Designing a nanobody against Acetomicrobium GrdX

This site on the GrdX protein of Acetomicrobium poses a mixed chemical problem. Acidic side chains and loop backbone lie among prolines, isoleucines and phenylalanines, so a binder must cover nonpolar surface without leaving buried polar groups unpaired.

Target sequence: MSFFYEIISNNPRIKSFPNCTYIEGPVLDVLIALRDKVHRGYRILSHPLTGNLPASRRLFLSVVVFKPSLQQEDHFVDLDSIKLVESALDIYRNSKPSFPLQSTKAMEDMQYLDEELIMPVLRQCGITSQEGVH

Starting nanobody (VHH): QVQLVESGGGSVQPGESLRLSCQASGRISSLYYMAWYRQAPGKQRELVARIDSDGIEWYGDSAWGRFTISRDNTRNTVYLQMTSLNVEDTAVYYCNGVDRPYPTASNAKEYWGRGTQVTVSS

A model of the two together, with the target as the first chain:
Amino acid sequence: MSFFYEIISNNPRIKSFPNCTYIEGPVLDVLIALRDKVHRGYRILSHPLTGNLPASRRLFLSVVVFKPSLQQEDHFVDLDSIKLVESALDIYRNSKPSFPLQSTKAMEDMQYLDEELIMPVLRQCGITSQEGVH
Amino acid sequence: QVQLVESGGGSVQPGESLRLSCQASGRISSLYYMAWYRQAPGKQRELVARIDSDGIEWYGDSAWGRFTISRDNTRNTVYLQMTSLNVEDTAVYYCNGVDRPYPTASNAKEYWGRGTQVTVSS
Repeated sequence: MSFFYEIISNNPRIKSFPNCTYIEGPVLDVLIALRDKVHRGYRILSHPLTGNLPASRRLFLSVVVFKPSLQQEDHFVDLDSIKLVESALDIYRNSKPSFPLQSTKAMEDMQYLDEELIMPVLRQCGITSQEGVH
Repeated sequence: QVQLVESGGGSVQPGESLRLSCQASGRISSLYYMAWYRQAPGKQRELVARIDSDGIEWYGDSAWGRFTISRDNTRNTVYLQMTSLNVEDTAVYYCNGVDRPYPTASNAKEYWGRGTQVTVSS
């Protein structure tokens, strides 16, 4: 059985990682893409919206998903993953996100924090900043 | 099919303001977001601002704090209010509409206006 992982992120620091789907847009777009992947049989490895920032102030989000097999067992939808992403979507939308002026320093700090949150998950998948999985 | 028409470009002096408009027509219900991009001579096209159907705004690095995107759903028009303009803002500004929130391996449907020139000079 083969397994395939993918990163979905709007964070420029993650853009160059292997198997990254980069989104030039808000966290909402990342969550929508995540939901679409779950409906195609992917499972969530990293909890969306974890961390110390409230959802209304979170500018950057990276998530990791995997599909247990590249073979045709594909339309099974993982219930736990659906619950996670729908909860994250509800929290985000109900927070009424607002993106006031951000300093360059604040933007960079948020990008770095997001990277630090996702790196332990990526290391468990065998990824360093310079290596990938096919 | 979606058609996008920009207006409001022109020449201004540094420090002045300008408001761009983009009116959408056709199958606009298929659009997930509308955006403004710009391209200066010799540079790559870059995101300026976008607004999605939920009203969520996103800005490119050069636009945070100076530009505001807004939408009038009754007129199917998106606006870009630009303030504190400087010479580096000189570019052709393009309206863009996209039918999904992220790129895929296959082609997302993207629609582009013809662009409107903004020139900032003293």

Every structure and every effect on binding described here comes from computation, not experiment. Numbering runs sequentially along each chain and follows no antibody scheme. Each trial mutates the template, the best binder so far, within its recognition loops, CDR1 to CDR3.

1. W58F+P101R. Binder W58 in CDR2 rests against target G25, P26, L59 and F60, while P101 in CDR3 touches target D29. Predicted engagement wanes sharply. No reliable pose emerges, possibly because a smaller ring covers less of the patch or because arginine changes the shape of CDR3.

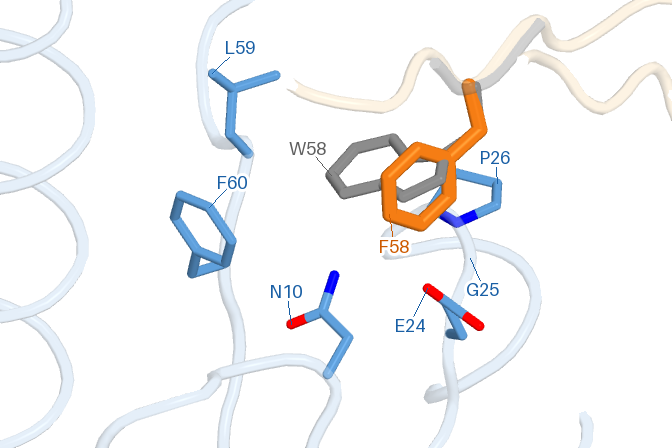
W58F overlaid on the template pose, with the old side chain gray, the new one orange, and target residues including G25, P26, L59 and F60 blue. Here and below, any dashes link polar atoms that lie close in one sampled model; only those that persist from model to model count as bonds in the text.

2. I56L+Y102D. Binder I56 touches target P26, while Y102 lies against target I23 and A33 and hydrogen-bonds to target D36. The modelled interaction loses much of its strength. The variant cannot be placed with confidence, but an aspartate near target D36 would plausibly be repelled.

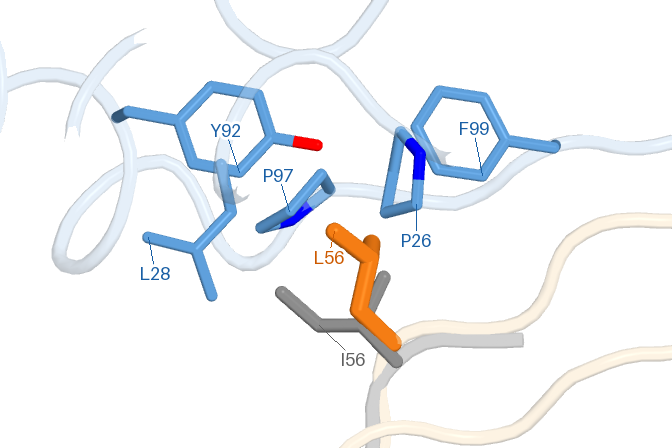
I56L overlaid on the template pose beside target P26, Y92 and P97.

3. Y32F+Y102F. Both tyrosines lose their hydroxyls. Binder Y32 in CDR1 contacts target I32 and hydrogen-bonds to target D29, while Y102 bonds to target D36. The computed interface rates far below the template's. Its geometry is uncertain, though one or both hydrogen bonds may matter.

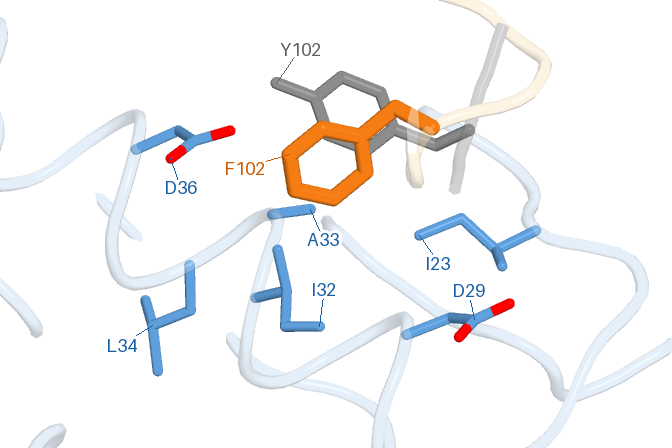
Y102F overlaid on the template pose near target I23, A33 and D36.

4. I56W+W58I. This swaps two CDR2 side chains that both touch target P26. Engagement is predicted to fall steeply. No dependable pose results, suggesting that the placement of hydrophobic bulk matters even when its total is unchanged.

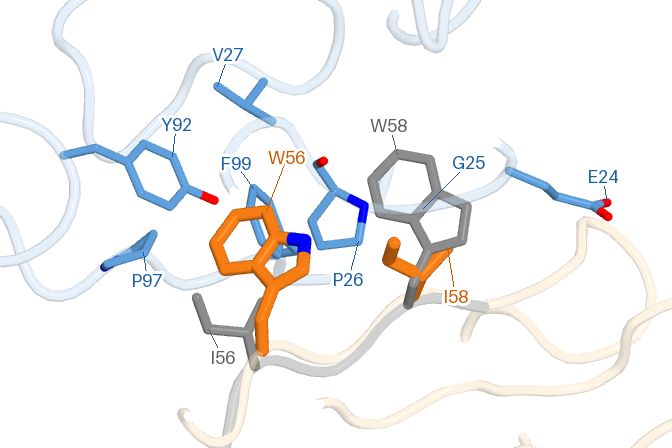
I56W+W58I overlaid on the template pose around target G25, P26 and P97.

5. R50H+Y102L. Binder R50 forms a salt bridge with target D29, and Y102 reaches target I23, A33 and D36. The predicted interaction is far weaker than the template's. New contacts are unclear, but histidine, shorter and mostly neutral, is unlikely to preserve the bridge.

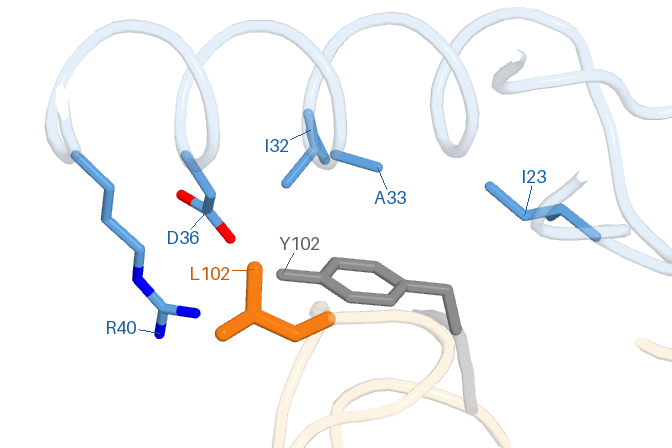
Y102L overlaid on the template pose near target I23, A33 and D36.

6. Y32N+P103K. Binder Y32 touches target D29 and I32, whereas P103 has no consistent partner. The modelled interface comes out much worse. The pose is unresolved; asparagine may fall short of target D29, or lysine may fit poorly in CDR3.

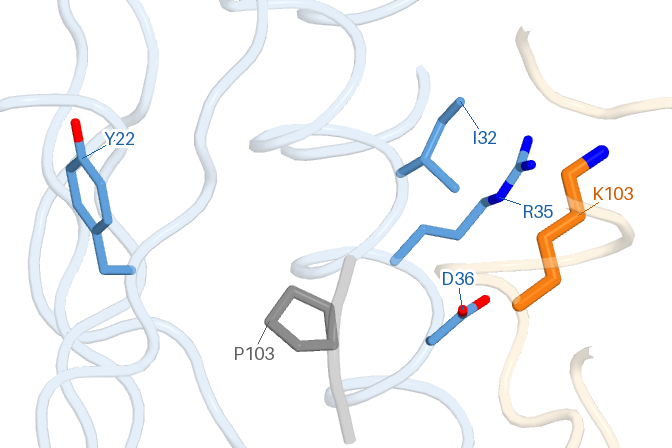
P103K overlaid on the template pose beside target Y22, I32, R35 and D36.

7. W58Y+V98T. Binder W58 covers the patch around target P26, while V98 makes no lasting contact with the target. Computed engagement drops heavily. No clear binding mode appears. Lost ring area could be responsible, as could an indirect effect of threonine on CDR3.

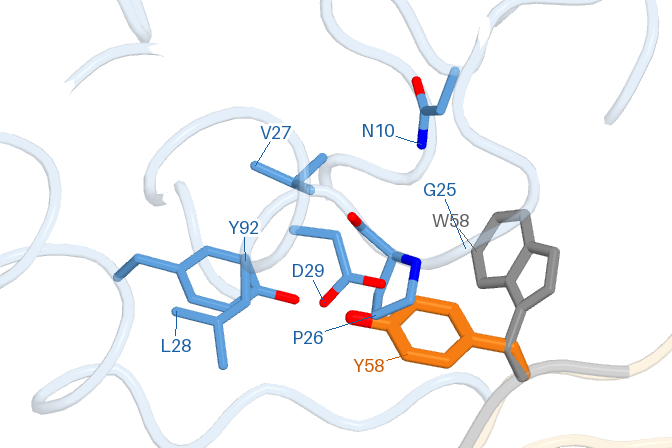
W58Y overlaid on the template pose near target G25, P26 and D29.

8. D54P+E57I. Binder D54 lacks a stable target contact, and E57 only grazes target F99. The interaction is expected to lose a great deal of strength. The variant has no trustworthy pose, and the old contacts do not explain the loss, although proline could distort CDR2.

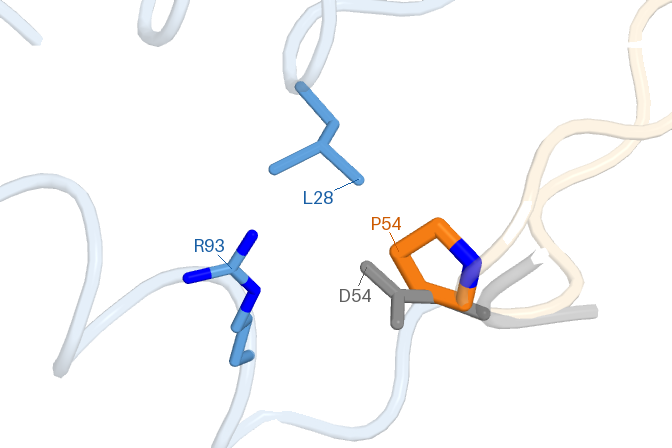
D54P overlaid on the template pose beside target L28 and R93.

9. Y32F+R50G. Both original residues hold target D29, one by a hydrogen bond and the other by a salt bridge. The predicted interface rates far worse, so the starting design remains the template. No convincing pose forms, plausibly because that carboxylate loses both polar partners.

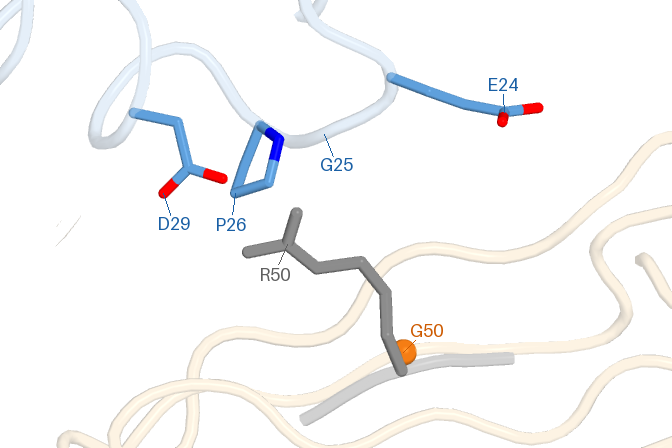
R50G overlaid on the template pose near target E24, G25, P26 and D29.

10. Y102M+P103F. Binder Y102 contacts target I23, A33 and D36, while neighboring P103 has no regular partner. Predicted engagement intensifies, and this variant becomes the template. M102 makes no steady contact, but F103 now lies against target I23, D29, I32 and A33, and binder I56 gains target Y92 and P97. The aromatic ring effectively moves one position along CDR3, where it may fit the nonpolar surface better, though neither mutation is tested alone.

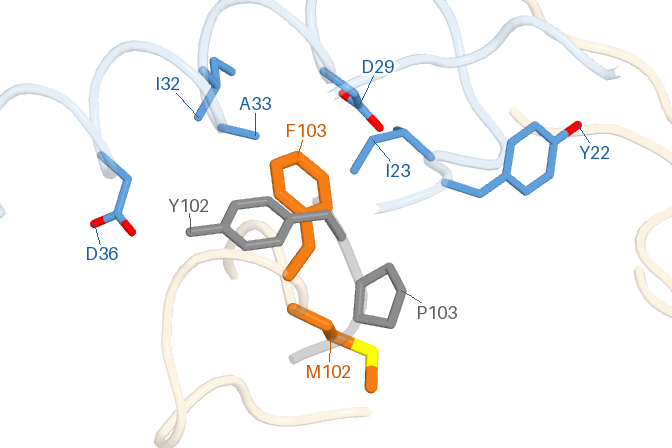
Y102M+P103F with target I23, D29, I32, A33 and D36.

11. F103L+T104R. Binder F103 covers target I23, D29, I32 and A33, and binder T104 touches target I32 and D36. The modelled interaction weakens greatly against the new template. Its contacts cannot be assigned reliably; leucine may cover too little, or arginine may crowd the target helix.

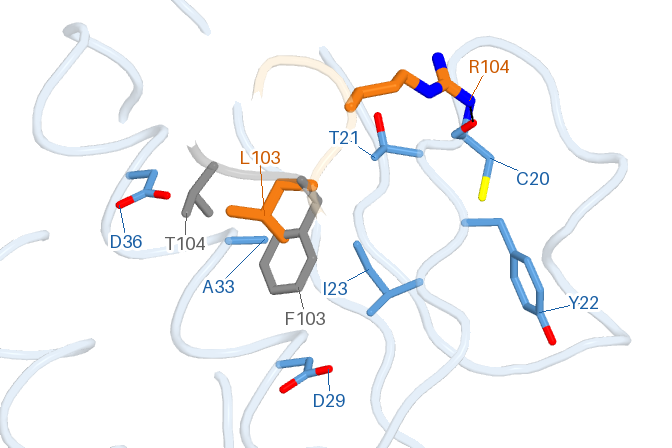
F103L+T104R with target Y22, I23, D29, A33 and D36.

12. Y59S+F103L. Binder Y59 has no persistent target contact, while F103 sits between target I23 and the helix carrying A33. The computed interface is far poorer. Again there is no secure pose. Two losses sharing F103L suggest that the ring matters, although each includes another mutation.

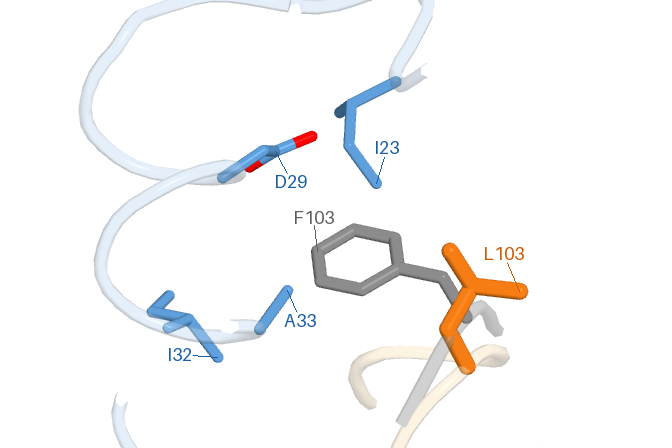
F103L overlaid on the template pose among target I23, D29, I32 and A33.

13. Y32Q+P101L. Binder Y32 hydrogen-bonds to target D29 and leans on target I32, which P101 only brushes. Engagement is expected to decline sharply. The variant's placement is uncertain. Glutamine can donate a hydrogen bond but may position it less well than a rigid ring, and losing proline may loosen CDR3.

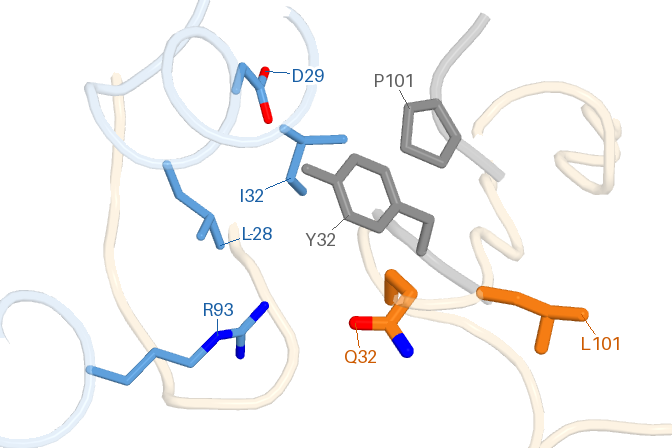
Y32Q+P101L with target L28, D29, I32 and R93.

14. I56Y+F103Y. Binder I56 touches target P26, L28, Y92 and P97, while F103 touches target I23, D29, I32 and A33. The predicted interaction gains greatly in strength, and both mutations enter the template. Y56 lies against target P26, K96 and P97 and hydrogen-bonds to the backbone of that last proline. Y103 keeps target I23 and bonds to the backbone of target E24. Elsewhere, the binder's L47 backbone bonds to target E24, R50 meets target G25, and W58 reaches target F99. Binder Y32 loses its packing against target D29 and I32, and D54 loses a salt bridge that it made with target R93 in the previous template. Tyrosine probably suits these loops by combining a flat ring with a hydroxyl for exposed backbone, but the two contributions cannot be separated.

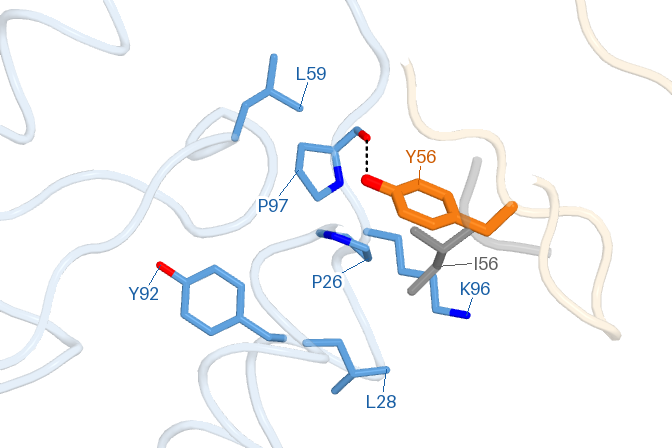
I56Y with target P26, L28, Y92, K96 and P97.

15. Y56W+Y59V. Binder Y56 contacts target P26, K96 and P97, and Y59 now rests on target F99. The modelled interface rates far below the template's. No firm pose emerges. Tryptophan probably cannot reproduce tyrosine's hydrogen bond, and valine may not reach target F99.

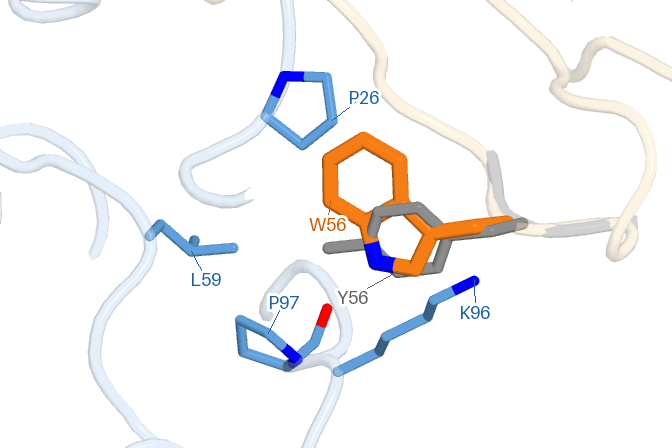
Y56W overlaid on the template pose near target P26, L59, K96 and P97.

16. E57P+W58Y. Binder E57 skims target F99, while W58 spans target G25, P26, L59, F60 and F99. Computed engagement wanes steeply. The new contacts are unknown; proline may strain the backbone, and tyrosine may underfill the space that tryptophan occupies.

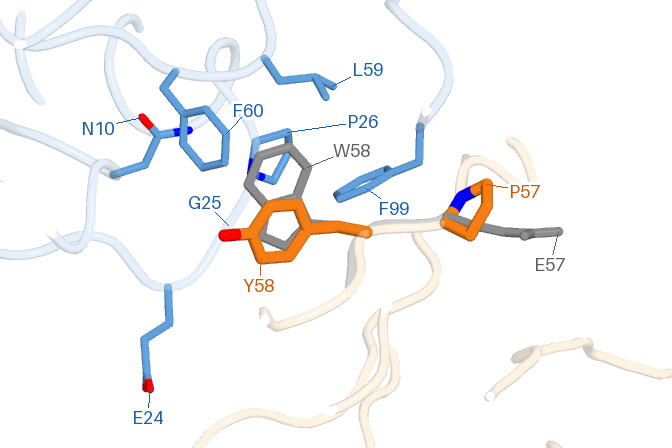
E57P+W58Y overlaid on the template pose beside target P26, L59, F60 and F99.

17. D54E+W58F. Binder D54 now forms a salt bridge with target K96, and W58 covers the patch around target P26 and F60. The predicted interaction loses much of the template's strength. The pose is doubtful. Because glutamate keeps the charge, suspicion falls on the smaller ring, though a longer acid could also misalign the bridge.

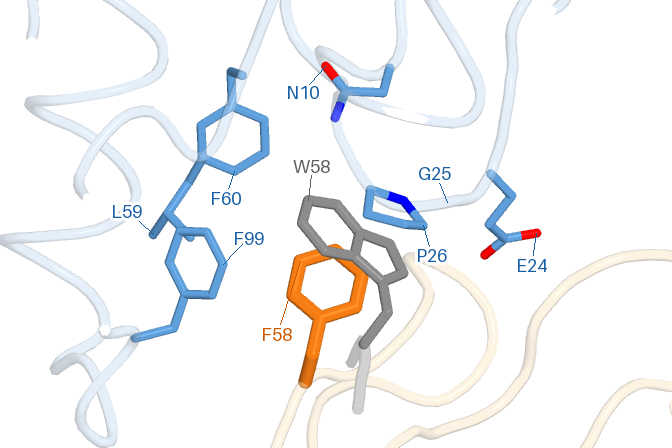
W58F with target G25, P26, L59, F60 and F99.

18. Y56G+W58Y. Both original rings touch target P26, and Y56 also bonds to the backbone of target P97. The computed interface is far worse, and the template stands. No credible pose appears, perhaps because removing one ring and shrinking the other strips much of CDR2's contact surface.

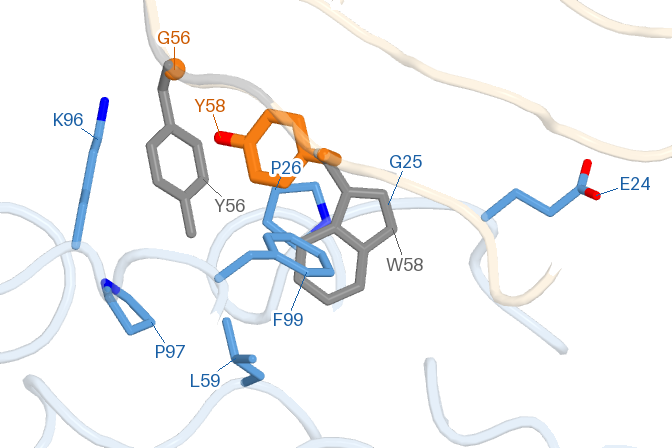
Y56G+W58Y overlaid on the template pose around target P26, L59, K96, P97 and F99.

The best design comes from trial 14 and carries I56Y+Y102M+P103Y relative to the start. It is predicted to bind far better than the starting nanobody, with moderate confidence in the modelled interface.

Final sequence: QVQLVESGGGSVQPGESLRLSCQASGRISSLYYMAWYRQAPGKQRELVARIDSDGYEWYGDSAWGRFTISRDNTRNTVYLQMTSLNVEDTAVYYCNGVDRPMYTASNAKEYWGRGTQVTVSS

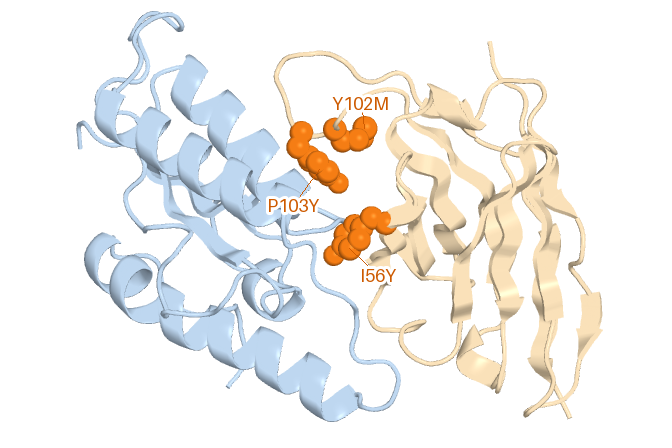
The final complex, with the target pale blue, the binder pale orange, and the side chains of I56Y+Y102M+P103Y as orange spheres.

The predictions favor an aromatic CDR2 around target P26, with tryptophan at binder position 58 for broad nonpolar coverage and tyrosine at 56 for packing plus a backbone hydrogen bond. In CDR3 they favor a ring at 103, with tyrosine in the best design reaching target I23 and the backbone of target E24. They also favor polar partners for the site's charges: binder R50 and Y32 for target D29, and binder D54 for target K96. The framework, unchanged throughout, extends the modelled interface through L47 at target E24, D61 at target Q111, and W64 across much of the target stretch from F99 to M107.

The predictions disfavor smaller residues at binder position 58, leucine at 103, new prolines in CDR2, and removal of the partners of target D29. Because every trial changes two residues, these preferences are inferred from pairs of mutations. Together they favor a binder that lays broad rings on the nonpolar patches and pairs the neighboring carboxylates and backbone with hydrogen bonds.